# Side-chain substitutions in a minibinder against an HTH asnC-type protein

Target, an HTH asnC-type domain-containing protein from Alphaproteobacteria: MPAKRPPALDRIDVKILAALQRDGRSTIQKLAQTVGLSARACLERVRRLEAAGVIGGYQAVIELGRLSRPVNVFAEIVLERQANRGRFEKRLAAIDEVVECWEVSGTVDYVARFVCPDLAAYEELTTALIDDETLGVARIVSHVALRPVRRFSGYPASLLGQQLIKTK

Starting minibinder, 68 residues: SSIAEVLNLLGEIELQKLASGVLEISSEDPEGQKVKIVKDKKGILKATVKAEPEIREKAEEVVRERQQ

Predicted structure:
């Protein structure tokens, strides 16, 4: 973030964020009723939150398991050298099957989540990555996800309102 | 029919590039059963299997299928 400070939020802004996190298709009228505003005031706040980038966008939640039986694999990736990061990250960005990737602390460089139609497809992708000498991938350790235990369902309310506590 | 499917029967799958440039893929379970498959410089696959007969047969079958 290039900005010096995050945007200032008040209690109503936090309520708007919490409500939208639960139902992103809520009408302005319904949202306004929930948070105690006129429809016009609520719309102004939502637009401001969007313009400030606090609301980053809206997406449908797709239950892929109702469509097919894909495999989810969590991959720990180690590069040979720090100089390989840029090229490696550029390659990962072009692979649709890589749905999440984090640079992490510790003994590995990245943790990525792959979603593939089957393990053969996963094997092909990861073999191609390590086989490409320009990427400098030294090792990939794969953990095949067995069942979801808890999925992302939004940030806790305490984090949404953390600015209010600190600034009073 | 994939190597990854056989290895997943044991545990996590480790794919690494050895110092010689040869690729190694392996898995090991908590009881010490292990499958390791290496592709040498000529492209020939070698399997080292320390596992019960069912897993050994599956690993050998996959290697045979890949050895064209």
């Amino acid at each position: 973030m290039p900005a010096k400070r995050p945007p200032a939020l008040d209690r109503i802004d936090v309520k708007i964020l919490a409500a939208l996190q639960r139902d992103g298709r809520s009408t302005i009228q319904k949202l306004a009723q929930t948070v105690g505003l006129s429809a016009r005031a609520c719309l102004e706040r939502v637009r401001r939150l969007e313009a400030a980038g606090v609301i980053g966008g809206y997406q449908a939640v797709i239950e892929l398991g109702r469509l097919s039986r894909p495999v989810n694999v969590f991959a720990e990736i180690v590069l040979e050298r720090q100089a390989n990061r840029g090229r490696f990250e550029k390659r990962l960005a072009a692979i649709d099957e890589v749905v999440e990737c984090w640079e992490v602390s510790g003994t590995v460089d990245y943790v990525a989540r792959f979603v593939c139609p089957d393990l053969a497809a996963y094997e092909e992708l990861t073999t191609a990555l390590i086989d490409d000498e320009t990427l400098g991938v030294a090792r990939i350790v794969s953990h095949v996800a067995l069942r979801p235990v808890r999925r992302f369902s939004g940030y806790p309310a305490s984090l949404l309102g953390q600015q209010l506590i600190k600034t009073k | 029919s994939s190597i990854a499917e056989v290895l997943n029967l044991l545990g996590e799958i480790e794919l690494q590039k050895l110092a010689s440039g040869v690729l190694e893929i392996s898995s090991e379970d908590p009881e010490g059963q292990k499958v390791k498959i290496v592709k040498d410089k000529k492209g020939i696959l070698k399997a080292t299997v320390k596992a019960e007969p069912e897993i050994r047969e599956k690993a050998e079958e996959v290697v045979r299928e890949r050895q064209q």

The site comprised an exposed strand of the target and a neighbouring helix. The binder's first strand paired with the target strand, with backbone hydrogen bonds joining binder I13, L15 and K17 to target S142, I140 and A138, respectively. Binder L15 and L23 lay against I130 on the target helix, while the binder's N-terminal residues met L119, A120 and E123 toward that helix's other end. All structures and binding outcomes here came from computation, not experiment.

## 1. E12L

Binder E12, in the loop before the first strand, touched target V141 and hydrogen-bonded to H143. With E12L, the modelled complex seemed far more loosely bound than the starting one.

The variant could not be placed reliably on the target. Leucine removed both a charge and a hydrogen-bonding group, but there were no dependable contacts to show whether either loss mattered.

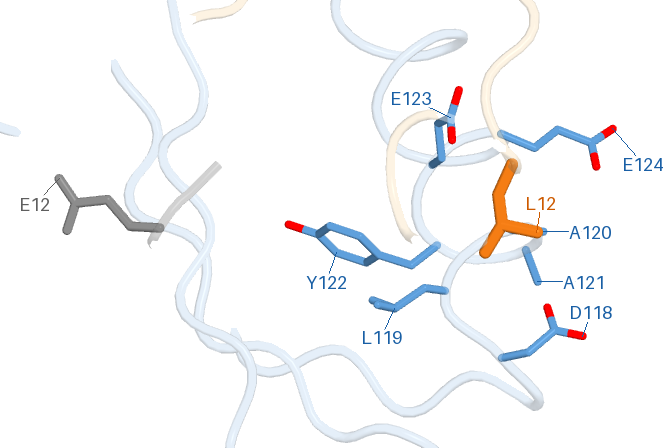
E12L overlaid on the earlier pose, with the old side chain gray, the new one orange and target residues D118 to E124 blue. Each close-up shows one of several predicted models, with close polar atoms joined by dashes; some don't hold up in repeat predictions, and the text doesn't count them.

## 2. E12P and Q16R

Binder E12, next to target V141 and H143, became proline, and first-strand Q16, which lay against target R139, became arginine. Carrying both substitutions, the binder improved in predicted binding and became the running best.

P12 still touched target H143 but lost the hydrogen bond and the V141 contact, and R16 stayed against target R139. The hydrogen bond therefore appeared dispensable. Proline may have stiffened the approach to the strand, although neither substitution could be credited separately.

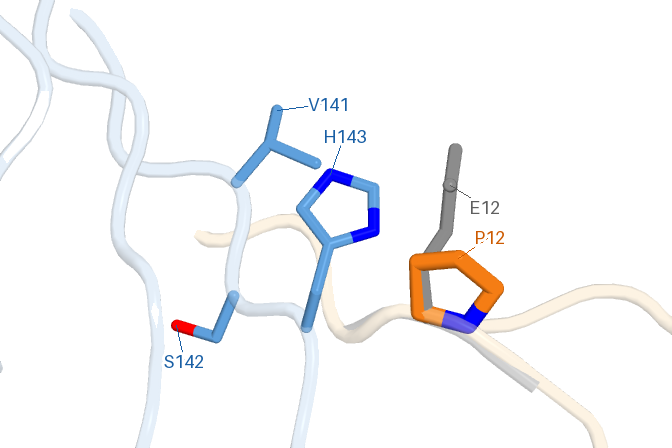
E12P beside target V141, S142 and H143.

## 3. I13D

Binder I13 began the first strand, pairing through its backbone with target S142. With I13D applied, predicted binding was greatly reduced.

No trustworthy bound arrangement emerged. Isoleucine favors strand geometry much more than aspartate does, so the substitution may have undermined the pairing even though the bonding atoms belonged to the backbone.

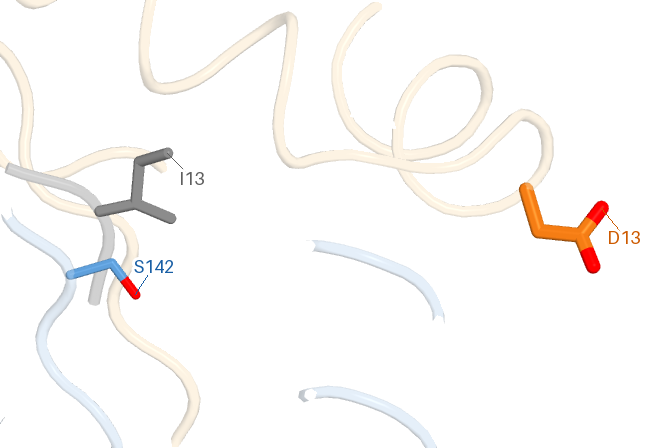
I13D overlaid on the earlier pose, next to target S142.

## 4. I3N and I13Y

Both of these binder isoleucines bonded through their backbones, I3 in the first helix to target E123 and I13 to target S142. With I3N and I13Y, the complex was predicted to be far more loosely bound than the running best.

The binder's position became uncertain. Tyrosine may have fitted poorly in a space suited to a compact, branched side chain, but its effect could not be separated from that of I3N.

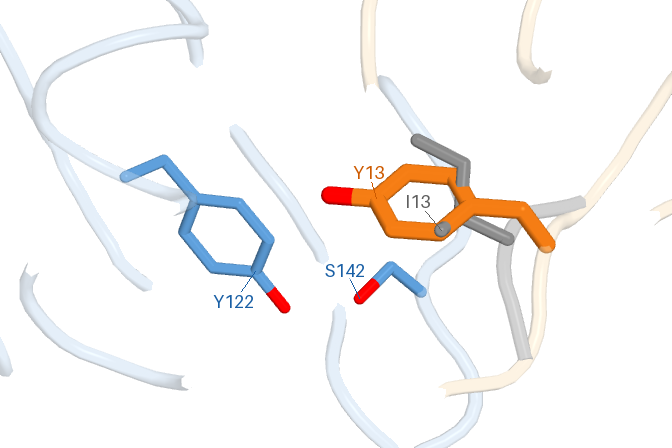
I13Y with target Y122 and S142.

## 5. I13Y and E14D

In the binder's first strand, I13 paired with target S142, and E14 lay across target R139 and V141. Carrying I13Y and E14D, the binder was severely impaired in computed binding relative to the running best.

Again there was no reliable interface to inspect. Aspartate kept the charge at position 14 but had less reach and less preference for strands. I13Y was common to this variant and the previous one, which made it a suspect without isolating it.

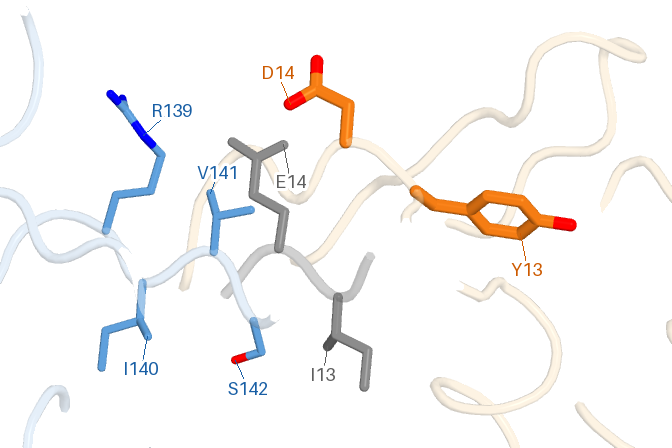
I13Y and E14D overlaid on the earlier pose, along target R139 to S142.

## 6. S2F

Binder S2 sat just ahead of the first helix, against target A120. With S2F applied, binding was expected to fall sharply.

The model gave no clear placement for the binder. Serine is small and often caps the start of a helix, so phenylalanine may have removed a cap or crowded this close approach to the target.

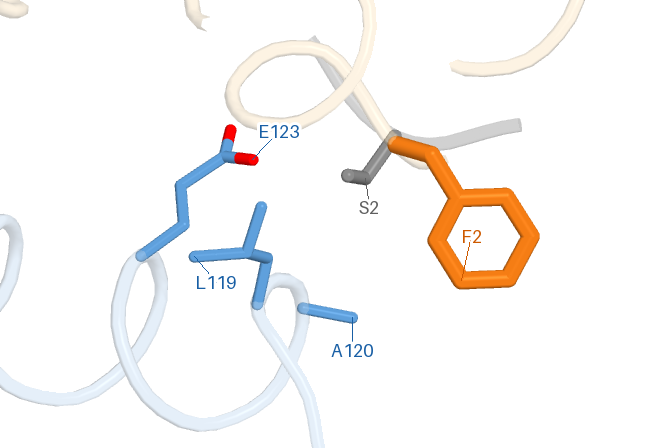
S2F near target L119, A120 and E123.

## 7. K17R

In the running best, binder K17 formed a salt bridge with target E80, touched I130 and hydrogen-bonded to its backbone, and paired with A138. With K17R, the modelled complex seemed about as tightly bound, and lysine was retained.

R17 preserved the interactions with target I130 and A138, added a hydrogen bond to the D131 backbone, and formed its salt bridge with E133 instead of E80. Either long, positive side chain apparently suited this acidic neighbourhood.

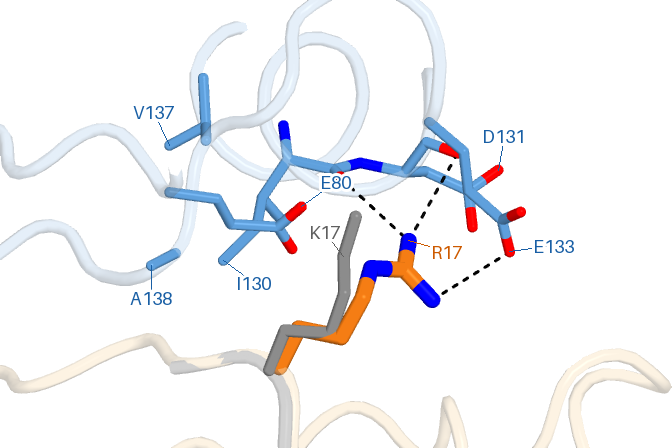
K17R among target E80, I130, D131, E133 and A138.

## 8. L23N

Binder L23 reached from the second strand to target I130. Carrying L23N, the binder was predicted to bind far less well than the running best.

Its bound position could not be established. The shorter, polar asparagine was probably a poor partner for the hydrocarbon side chain of target I130, and it may also have weakened the binder's own sheet.

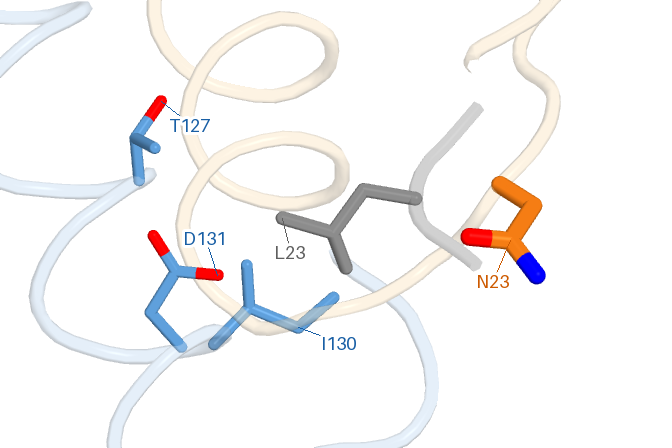
L23N overlaid on the earlier pose, facing target T127, I130 and D131.

## 9. P12H

Binder P12 rested against target H143 from the loop preceding the first strand. With P12H applied, computed binding was greatly reduced.

H12 touched both target V141 and H143, and binder E14 gained a salt bridge with target R139, so the contacts did not explain the decline. Loss of proline's backbone constraint was one possibility.

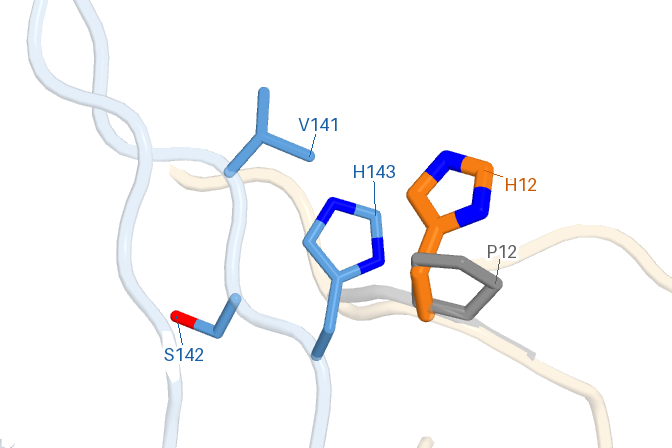
P12H alongside target V141, S142 and H143.

## 10. K17L

The side chain of binder K17 lay along target I130 and bonded to that residue's backbone and to target E80. With K17L, the modelled complex seemed more loosely bound.

L17 kept the contact with target I130 and the backbone pairing with A138, but lost the salt bridge and the side-chain hydrogen bond. Taken with K17R, this suggested that a positive, hydrogen-bonding tip contributed something that packing alone could not.

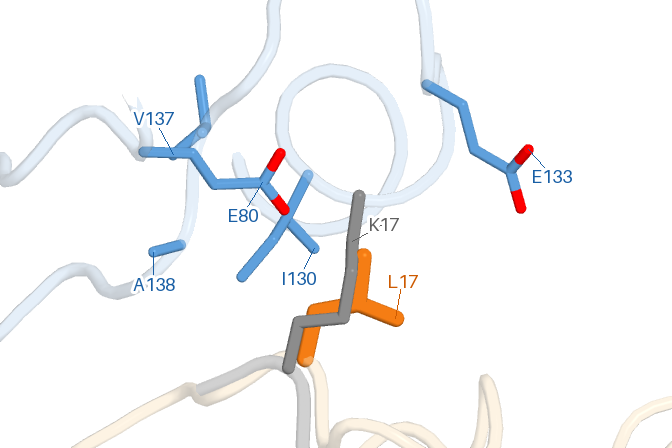
K17L with target E80, I130, E133 and A138.

## 11. L23K

Binder L23, the second strand's contact with target I130, became lysine. Carrying L23K, the binder was heavily impaired in predicted binding compared with the running best.

No dependable docking resulted, although target D131 offered a nearby negative charge. As with asparagine, the likeliest reading was that this position needed a nonpolar side chain against target I130.

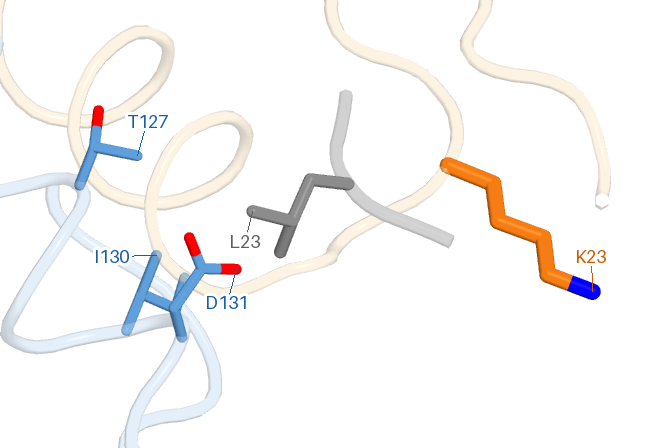
L23K overlaid on the earlier pose, near target T127, I130 and D131.

## 12. S2I and R16W

Binder S2 touched target A120, and binder R16 ran alongside target R139. With S2I and R16W applied, binding was expected to be much weaker.

The binder's placement was unresolved. Both substitutions put bulky hydrophobic groups in place of polar ones. The S2F result made S2I a plausible cause, but the contribution of R16W remained unknown.

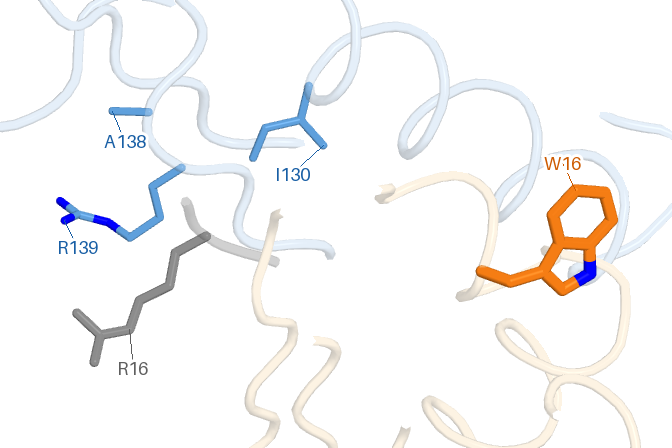
R16W overlaid on the earlier pose, with target I130, A138 and R139.

## 13. L15G

Binder L15 paired with target I140 through its backbone and set its side chain against target T126 and I130. With L15G, the computed complex seemed far more loosely bound.

G15 retained only the backbone pairing. Removing the side chain probably left a gap against the target helix, and glycine's flexibility may also have loosened the strand.

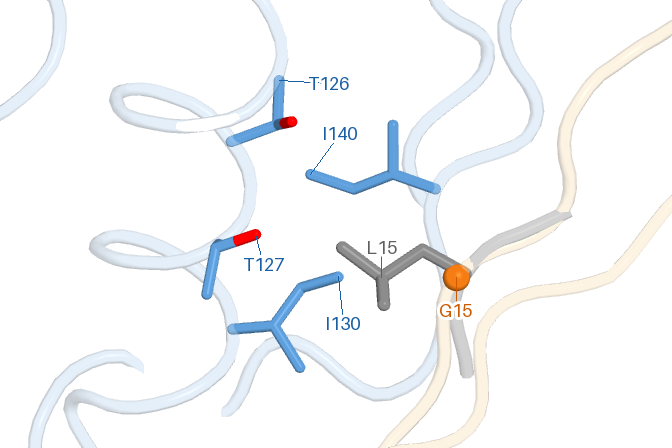
L15G opposite target T126, T127, I130 and I140.

## 14. A4Y

Binder A4, in the first helix, touched target E123 and hydrogen-bonded to it through the backbone. Carrying A4Y, the binder improved in predicted binding and became the running best.

Y4 kept those interactions, reached target Y122 and hydrogen-bonded to target T126. Binder S2 also gained a hydrogen bond to target E123. The ring probably covered surface that alanine could not reach, while the hydroxyl suited the polar threonine.

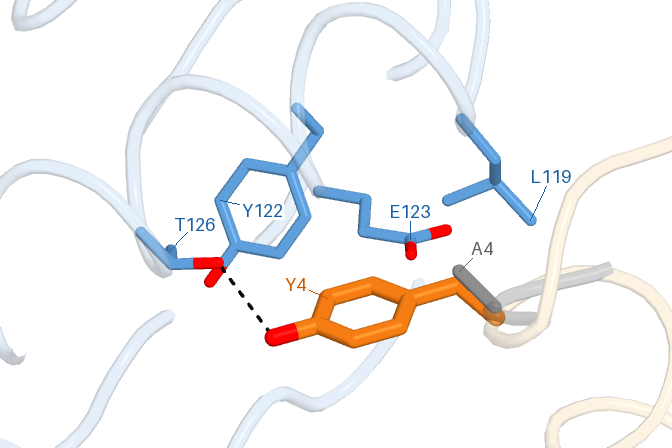
A4Y beside target L119, Y122, E123 and T126.

## 15. K39R

Binder K39, on the third strand, had no consistent contact with the target. With K39R applied, predicted binding was enhanced, and the substitution was carried forward.

R39 formed a salt bridge with target D131, plausibly because arginine reaches farther and presents a broader charged group. In this model, binder K17 formed salt bridges with target E80 and E133 but lost its hydrogen bond to the I130 backbone, and binder S20 gained a hydrogen bond to target E133. These shifts may have contributed too.

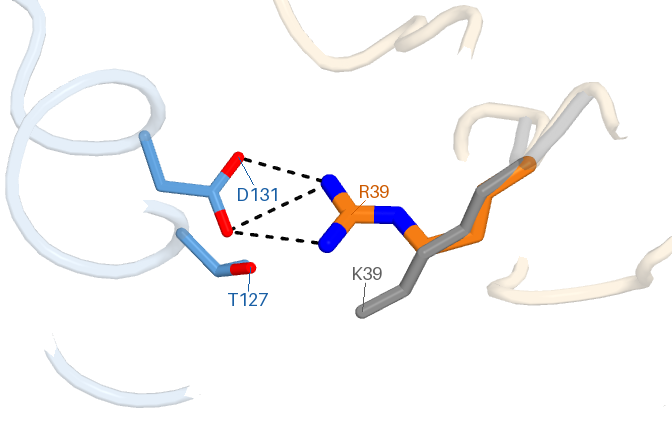
K39R with target T127 and D131.

## 16. P12H and L15Y

Binder P12 touched target H143, while the L15 side chain met target T126 and I130. With P12H and L15Y, the modelled complex seemed far more loosely bound than the running best.

H12 added contact with target V141. Y15 kept leucine's interactions, extended its packing to target T127 and I140, and hydrogen-bonded to T127. These additions did not account for the decline. P12H had already been strongly unfavorable alone, so tyrosine's own effect could not be judged.

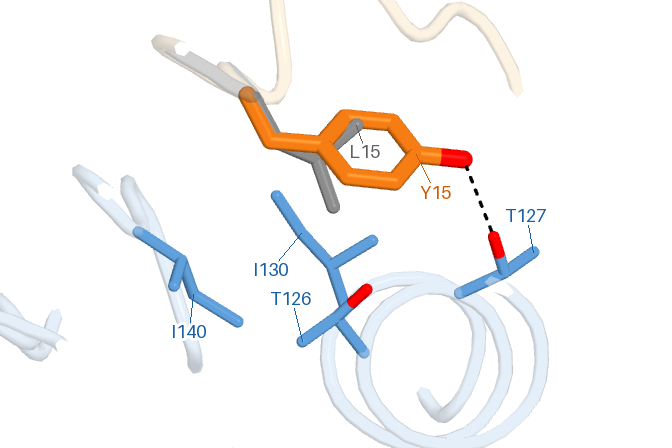
L15Y among target T126, T127, I130 and I140.

## 17. L15W

Binder L15, lying against target T126 and I130, became tryptophan. Carrying L15W, the binder was severely impaired in predicted binding relative to the running best.

W15 kept the contact with target I130 and the pairing with I140 but no longer touched T126, and binder K17 lost its packing against target I130. A new salt bridge from binder E14 to target R139 and a backbone hydrogen bond from binder G21 to target E133 did not compensate. The large ring probably fitted poorly and disturbed its neighbours.

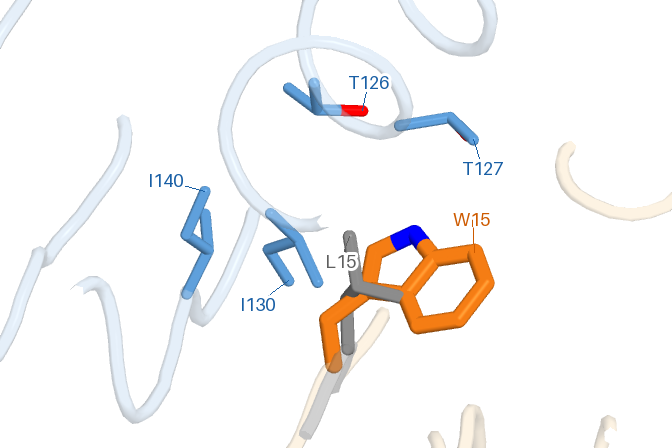
L15W facing target T126, T127, I130 and I140.

## The overall best and what the target favored

The overall best was variant 15, which carried A4Y, E12P, Q16R and K39R and was predicted to bind far better than the start.

Final sequence: SSIYEVLNLLGPIELRKLASGVLEISSEDPEGQKVKIVRDKKGILKATVKAEPEIREKAEEVVRERQQ

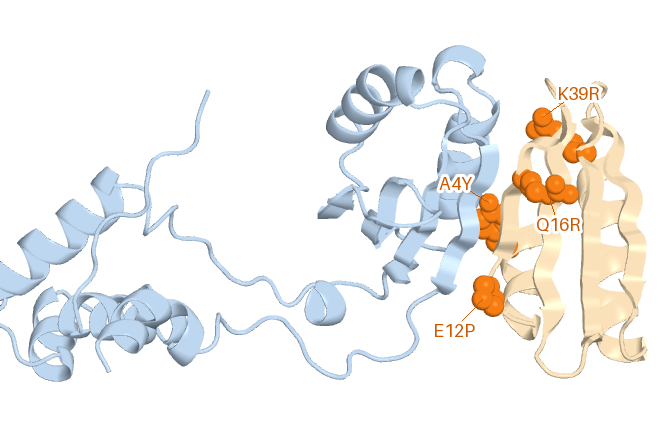
The whole final complex, with the target pale blue, the binder pale orange and the side chains changed by A4Y, E12P, Q16R and K39R as orange spheres.

The predictions favored a binder strand paired along target A138 to S142, with isoleucine at binder position 13 and leucines at 15 and 23 covering target I130. Fit appeared to matter at 15, where both glycine and tryptophan fared far worse. Around this centre, they favored tyrosine at binder position 4 against target Y122 and T126, lysine or arginine at 17 near target E80 and E133, and arginine at 39 reaching target D131. Binder position 2 did best with its small serine, and proline at 12 and arginine at 16 were favored as a pair.

The predictions argued against bulk at binder position 2, leucine or histidine at 12, aspartate at 13, loss of the positive charge at 17, and polar side chains at 23. Added contacts alone did not ensure better predicted binding, and the favored variants were those that changed the periphery while preserving the paired strand and its leucine packing.